Scientist: How can a nanobody grip a site that mixes oily side chains, acidic loops and exposed backbone? The target is a peptidyl-prolyl cis-trans isomerase.

Target: MAGRVEAGAVVTIAYELRDADGALLDDEGASVAYLHGGHGGLFPKVEAALEGAGVGHELTLTLEPEDAFGDYDATLLRVESRDAFPEVLTEGMRFEGVPGDETQEGDGRIYTVTGIADEQVVVDGNHPLAGERLWFRCRVTDVRPATADEIRHGHAHGEHAPEDEAQDVDDDRR

Starting nanobody: DVQLQASGGGSVQAGGSLRLSCVASQNIFLLYLVGWYRQVPGSQRERVALIHLLSTSYAGSVEGRFTISRDNAKNSIYLQMNNLKPEDSAVYYCRAYGRDDYWGQGTQVTVSS

Folding the sequences together gives this model.
């Protein structure tokens, strides 16, 4: 009898992710293994719905923005001077930070070009799927107990996961 | 915590090729915008290539020469670097950006003329 989805299990699912128009957002046959129990390896709403499930269980969910990649934040849509951008510029290009914004905060934020005009460029710092309602379907394909290392690290290990040498102290830097 | 381990750097003659690998401690491709950055000492870190779900993008300086790819089963991303130039010499970092922001340790690429 296969194990059940519960805290401390590594769960593998095959999944489909689609936008509201039904367009597929990841490869057909996409799969993920995650450590169950709120470790951030999967959407929390999906984790909750899989609790207690066995191998072969299927579910379909709608993920509202707050369940997925977050609400759209209009303050992250910026209109900037064309002069701040490279001479070769196309919609869809991505930059860390806003090239001309000297008061910039959060240097790690990625901005995507969504509009180009003669003297202005529109960039959007939202996650590409922010504000989107998504359709998620999955099937549980494997359930196994996590190893001691997986529990200590707070995530499922893949075949080629970085090897973590025995450490004297394992803070919760995870 | 996501741990990222980059490898595959080294020394190569101009015009040569290298393939960088980054192995994640967990699957990162559903939840994270993932990719490669590079940095020369004293310069700002430069985006090289990104991938999320089915979408990829490249810096103009590497387009047509570099290819990002992923292998979901191995929790890995790759950067195939062809026609390398001395200007490509840098420390290359992989990154997973999403709800949290994780960086791998760098791997040095040195291209000699």
């Amino acid at each position: 009898m296969a194990g059940r989805v519960e805290a401390g299990a590594v769960v593998t699912i095959a999944y489909e992710l689609r936008d509201a128009d039904g367009a597929l957002l990841d490869d057909e046959g996409a799969s993920v293994a995650y450590l169950h129990g709120g470790h951030g390896g999967l959407f929390p709403k999906v984790e909750a719905a899989l609790e207690g499930a066995g191998v072969g269980h299927e579910l379909t969910l709608t993920l509202e923005p707050e369940d997925a990649f977050g609400d759209y934040d209009a303050t992250l849509l910026r209109v900037e001077s064309r002069d701040a951008f490279p001479e070769v510029l196309t919609e869809g290009m991505r930059f860390e930070g806003v090239p001309g914004d000297e008061t910039q905060e959060g240097d790690g934020r990625i901005y995507t070009v969504t509009g180009i005009a003669d003297e202005q460029v529109v960039v959007d710092g939202n996650h590409p799927l922010a504000g989107e309602r998504l359709w998620f379907r999955c099937r549980v394909t494997d359930v196994r107990p996590a190893t001691a290392d997986e529990i200590r690290h707070g995530h499922a290990h893949g075949e080629h996961a970085p090897e973590d040498e025995a450490q004297d102290v394992d803070d919760d830097r995870r | 915590d996501v741990q990222l381990q980059a490898s595959g750097g080294g020394s190569v003659q101009a015009g040569g090729s290298l393939r960088l690998s980054c192995v994640a401690s967990q699957n990162i491709f559903l939840l994270y915008l993932v990719g490669w950055y590079r940095q020369v000492p004293g310069s700002q870190r430069e985006r090289v290539a990104l991938i999320h779900l089915l979408s990829t993008s490249y810096a103009g300086s590497v387009e047509g020469r570099f290819t990002i790819s992923r292998d979901n089963a191995k929790n890995s991303i790759y950067l195939q670097m062809n026609n390398l130039k001395p200007e490509d010499s840098a420390v290359y970092y992989c990154r997973a950006y999403g709800r949290d922001d994780y960086w791998g340790q760098g791997t040095q690429v040195t291209v000699s003329s």

Colleague: It has to cover the oily patches while satisfying nearby polar groups. Nothing here is measured: structures and outcomes all come from computational prediction. Numbering is sequential along each chain, without an antibody scheme.

Scientist: In CDR1, binder N27 rests on target V32; in CDR3, Y97 lies against target G108 and I110. Does N27Y+Y97E do anything to binding?

Colleague: Yes, it strengthens predicted binding and becomes the current lead. Y27 keeps V32 and hydrogen-bonds to target Y15, while E97 has no steady contact. The tyrosine's reach probably helps, though neither substitution is isolated.

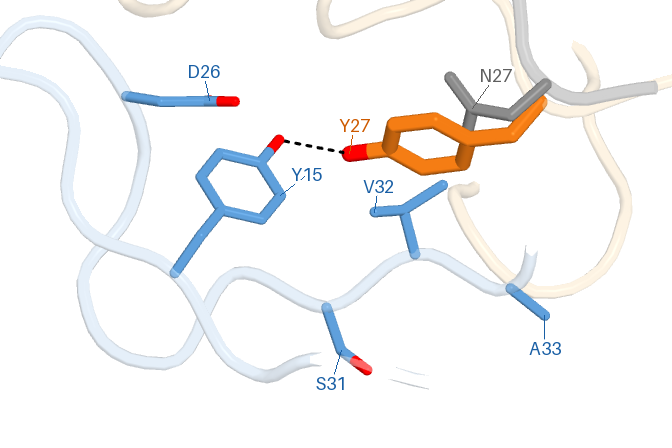
N27Y beside target Y15 and V32, with old side chains gray, new ones orange and target residues blue. Here and below, any dashes link polar atoms that lie close in one sampled model; the text counts only contacts that most of the models share.

Scientist: Binder L30 contacts target Y15 and F43, L31 contacts target G41, L42 and F43, and L33 has no steady partner. Is L30I+L31D+L33R a downgrade?

Colleague: Yes, a large predicted downgrade, with no reliable pose. Burying charge in an oily patch may be costly.

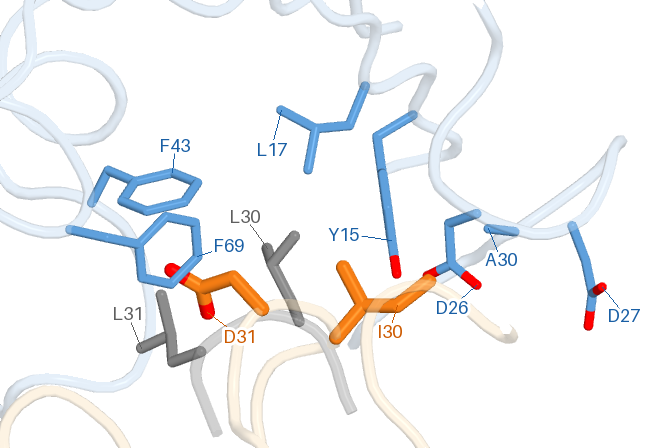
L30I and L31D overlaid near target Y15 and F43.

Scientist: Is Y27N+L30G+L31F bad news? It replaces those same two leucines and the tyrosine bonded to target Y15.

Colleague: Yes, very bad news for predicted binding. No convincing pose emerges, perhaps because glycine and the shorter asparagine leave too much uncovered.

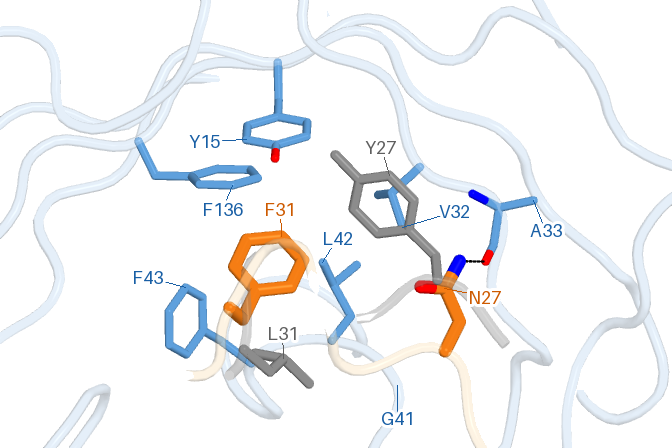
L31F and Y27N near target Y15, V32 and F43.

Scientist: In CDR2, binder L53 sits against target L17, L25 and D26, while L33 and E97 lack steady contacts. Is L33Y+L53F+E97L predicted to bind more strongly?

Colleague: No, it appears weaker. Y33 reaches target R94 and P128, F53 adds target L129, and L97 grazes target I110 and H127. These gains don't explain the decline.

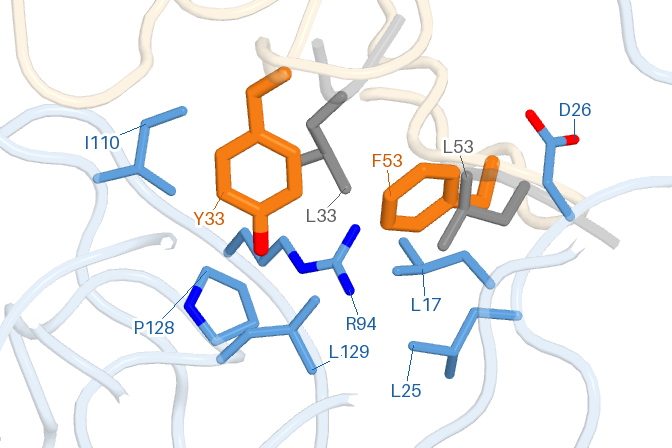
L53F and L33Y near target L17, L25, R94 and P128.

Scientist: Does Y27D+L31F+L33I affect binding? Binder Y27 holds target Y15 and V32, L31 covers target G41 to F43, and L33 is free.

Colleague: Yes, it weakens predicted binding. F31 adds target F69 and I33 meets target P128, but binder D27 lacks the Y15 bond. The pose shifts and binder L53 leaves target L17, so the new packing may displace the old.

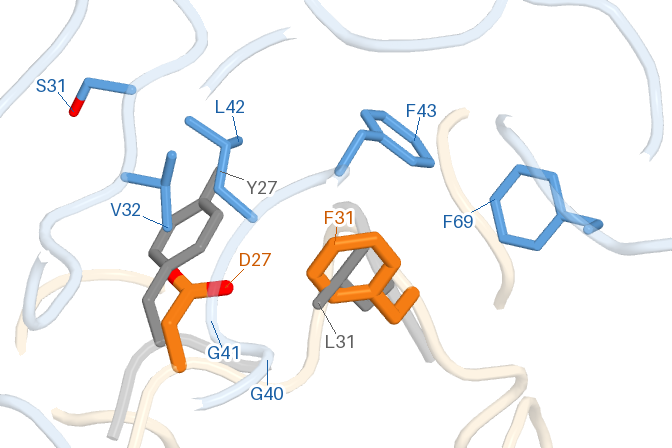
L31F and Y27D near target V32, F43 and F69.

Scientist: Binder F29 brushes target D26, and L50 brushes target R94. L54 lies along target L25, D26 and D27, bonding backbone to backbone with L25. Is F29Y+L50Y+L54D a step down?

Colleague: Yes, a steep one in the prediction, leaving the pose uncertain. The contacts can't single out a cause.

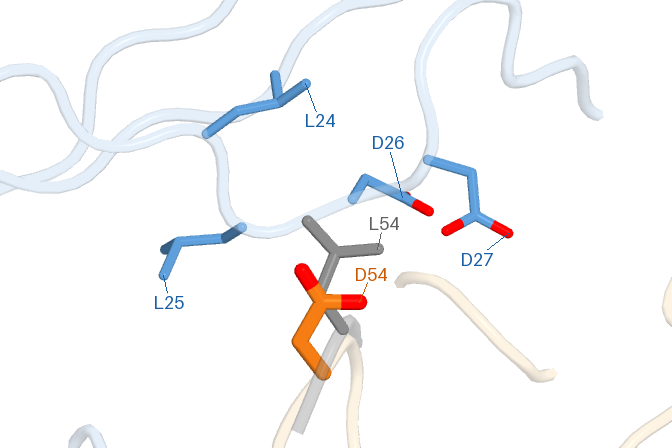
L54D beside target L25, D26 and D27.

Scientist: Is Y27F+L31I+E97W bad news? Binder Y27 bonds to target Y15, L31 spans target G41 to F43, and E97 is unengaged.

Colleague: Yes, predicted binding falls sharply, although W97 settles against target N126, H127 and P128. F27 loses the Y15 bond and I31 loses G41, suggesting that the hydroxyl, the shape at 31, or both matter.

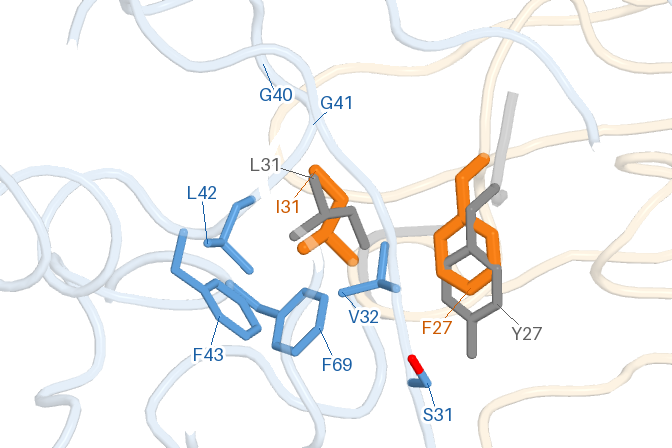
L31I and Y27F near target V32, L42 and F43.

Scientist: Binder H52 touches target L129, R95 skims target I110, and Y27 holds target Y15 and V32. Is Y27I+H52I+R95Q expected to bind more tightly?

Colleague: No, it appears weaker. Q95 still skims I110, but neither isoleucine finds a steady partner and the pose moves. Losing those two footholds is a plausible cause.

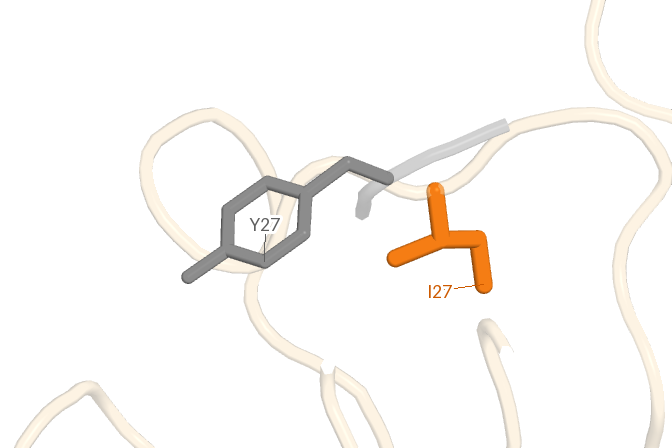
Y27I in an overlay, with no target residue close enough to draw.

Scientist: Does F29L+L53F change binding? Binder F29 only grazes target D26, while L53 meets target L17, L25 and D26.

Colleague: Yes, it greatly weakens predicted binding, with no dependable pose. F29 might support its own loop, but the contacts don't settle that.

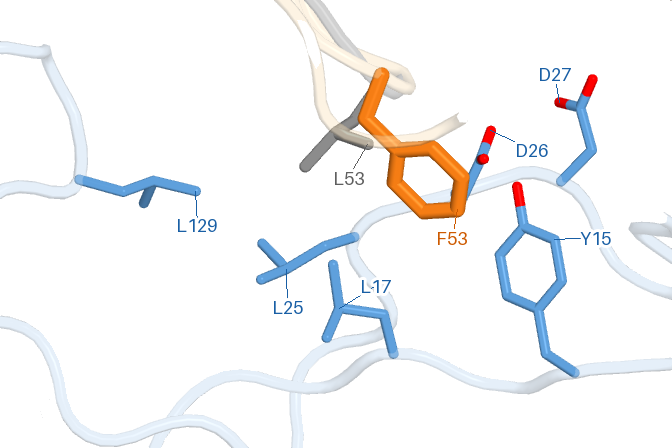
L53F overlaid near target L17, L25 and D26.

Scientist: Y27N+L30F+L31G replaces the binder residues covering target Y15, V32 and G41 to F43. Is it a downgrade?

Colleague: Yes, a large predicted downgrade, without a credible pose. A ring at 30 apparently cannot offset smaller side chains at 27 and 31.

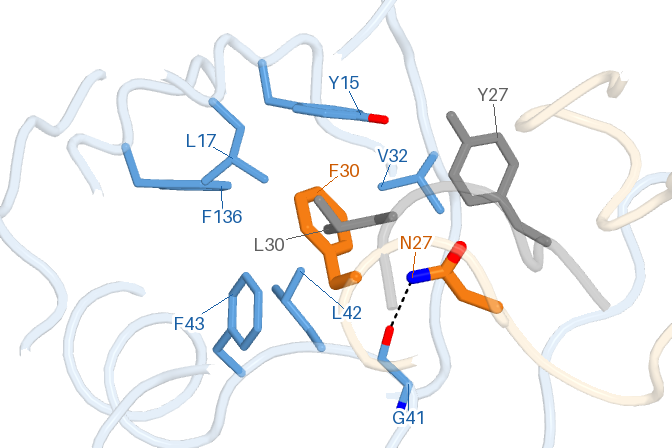
L30F and Y27N near target Y15, V32 and F43.

Scientist: Binder L30 and L31 share target F43, and L54 follows target L25 to D27. Is L30S+L31A+L54I bad news?

Colleague: Yes, predicted binding is far poorer and the pose unresolved. Serine and alanine probably offer that aromatic patch too little surface.

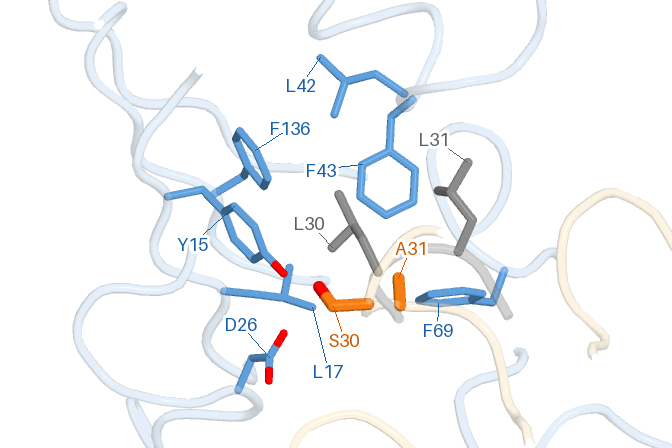
L30S and L31A overlaid near target Y15, L42 and F43.

Scientist: Binder F29 lightly touches target D26, and L54 pairs with the backbone of target L25. Is F29P+L54N predicted to bind more strongly?

Colleague: No, it appears much weaker. The binder docks differently: P29 meets D26, while N54 leaves L25 for target F69 and the backbone of target A68. Proline may reshape CDR1.

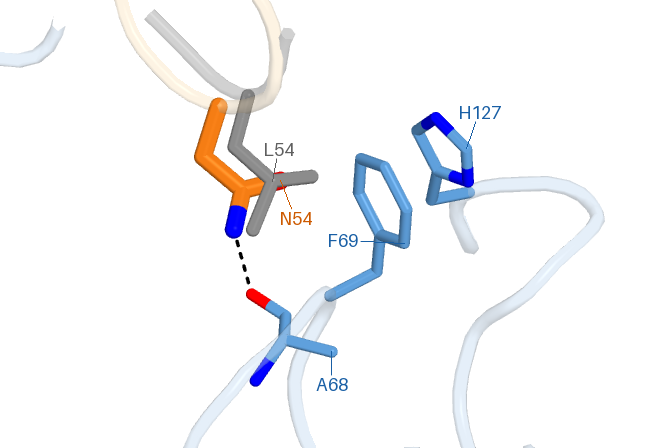
L54N in an overlay near target A68 and F69.

Scientist: Binder L53 contacts target L17, L25 and D26, L54 lines target L25 to D27, and D101 has no steady partner. Does L53Y+L54E+D101N affect binding?

Colleague: Yes, it greatly strengthens predicted binding and becomes the current lead. Y53 keeps the same partners, and N101 stays free. E54 retains the L25 backbone bond and adds one to target D27's backbone, despite the nearby negative charges. Binder Y27 now bonds to target S31's backbone, while framework Q44 and R45 engage target P99 and E96, respectively. Better overall seating may explain the gain.

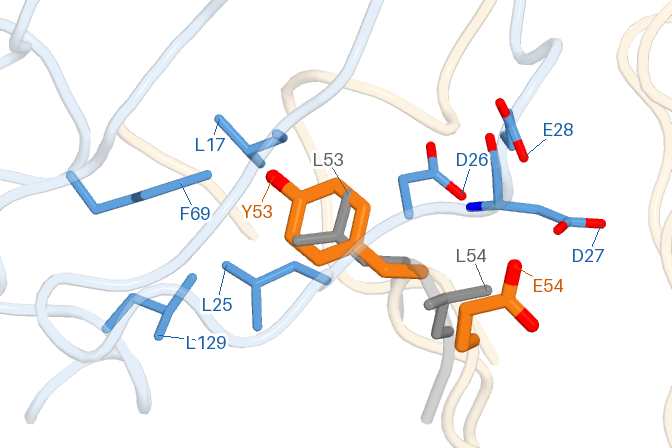
L54E and L53Y near target L17, L25, D26 and D27.

Scientist: Binder Y27 now holds target Y15, S31 and V32, and Y53 covers target L17, L25 and D26. Is Y27D+Y53H a downgrade?

Colleague: Yes, a large one as predicted. Binder D27 keeps only V32, and H53 gains a hydrogen bond to D26 but loses L17. Both replacements probably lack the necessary reach.

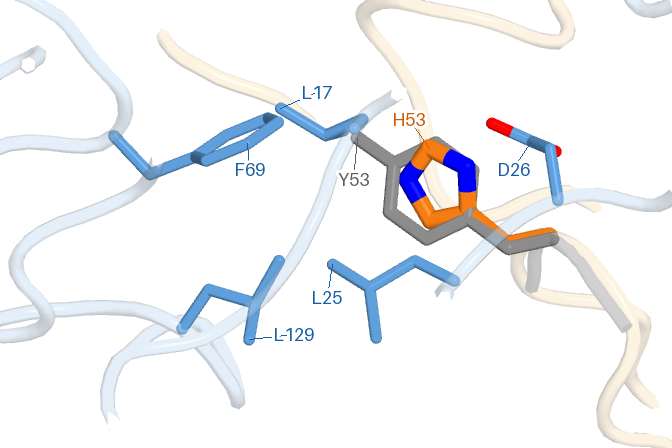
Y53H near target L17, L25 and D26.

Scientist: Binder L31 covers target G41 to F43, E54 adjoins target L25 to D27, and R95 touches target I110 and bonds to target G108's backbone. Is L31M+E54L+R95Q bad news?

Colleague: No, it's good news for predicted binding, and becomes the current lead. M31 keeps its patch, and Q95 keeps I110 but loses G108. L54 rests on target L24, L25 and D26, preserving the backbone bond. Relieving charge repulsion may help, though the substitutions aren't separated.

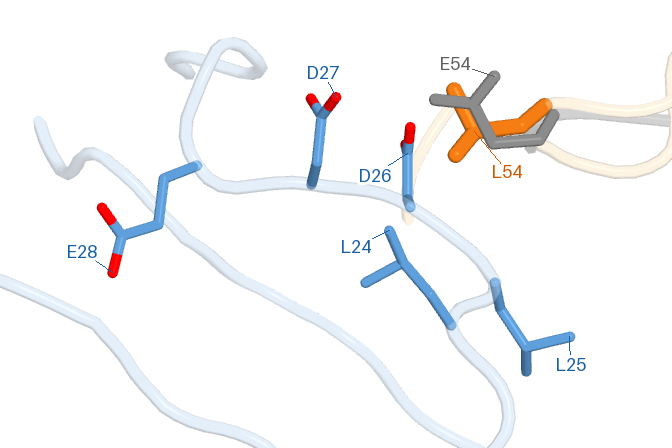
E54L beside target L24, L25, D26 and D27.

Scientist: Which design is best overall?

Colleague: That last mutant, N27Y+L31M+L53Y+R95Q+Y97E+D101N relative to the start. Its predicted binding is far better, with a confidently modelled interface.

Final nanobody: DVQLQASGGGSVQAGGSLRLSCVASQYIFLMYLVGWYRQVPGSQRERVALIHYLSTSYAGSVEGRFTISRDNAKNSIYLQMNNLKPEDSAVYYCQAEGRDNYWGQGTQVTVSS

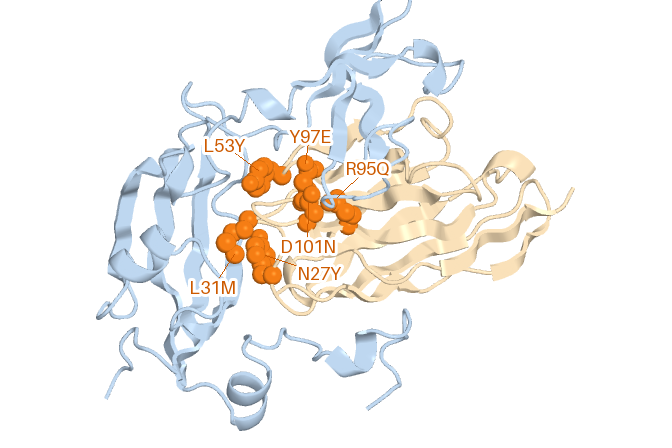
The final complex, target pale blue and binder pale orange, with side chains that differ from the start as orange spheres.

Scientist: What does this target want from a binder?

Colleague: The predictions favor tyrosine at binder 27, bonding to target Y15, with leucine at 30 and leucine or methionine at 31 against target F43. They favor tyrosine at 53 over target L17 and L25, and a residue at 54 that preserves the L25 backbone bond. Leucine does so without glutamate's like-charge contact.

Polar contacts complete the modelled interface. Binder R45 and R47 pair with the backbone of target E96 and R94, respectively. Binder R70 forms a salt bridge with target D26, and binder E97 forms one with target R94.

The predictions argue against losing the tyrosine at 27, putting tiny or charged residues at 30 and 31, or replacing F29. Because substitutions always come in groups, each preference remains an inference.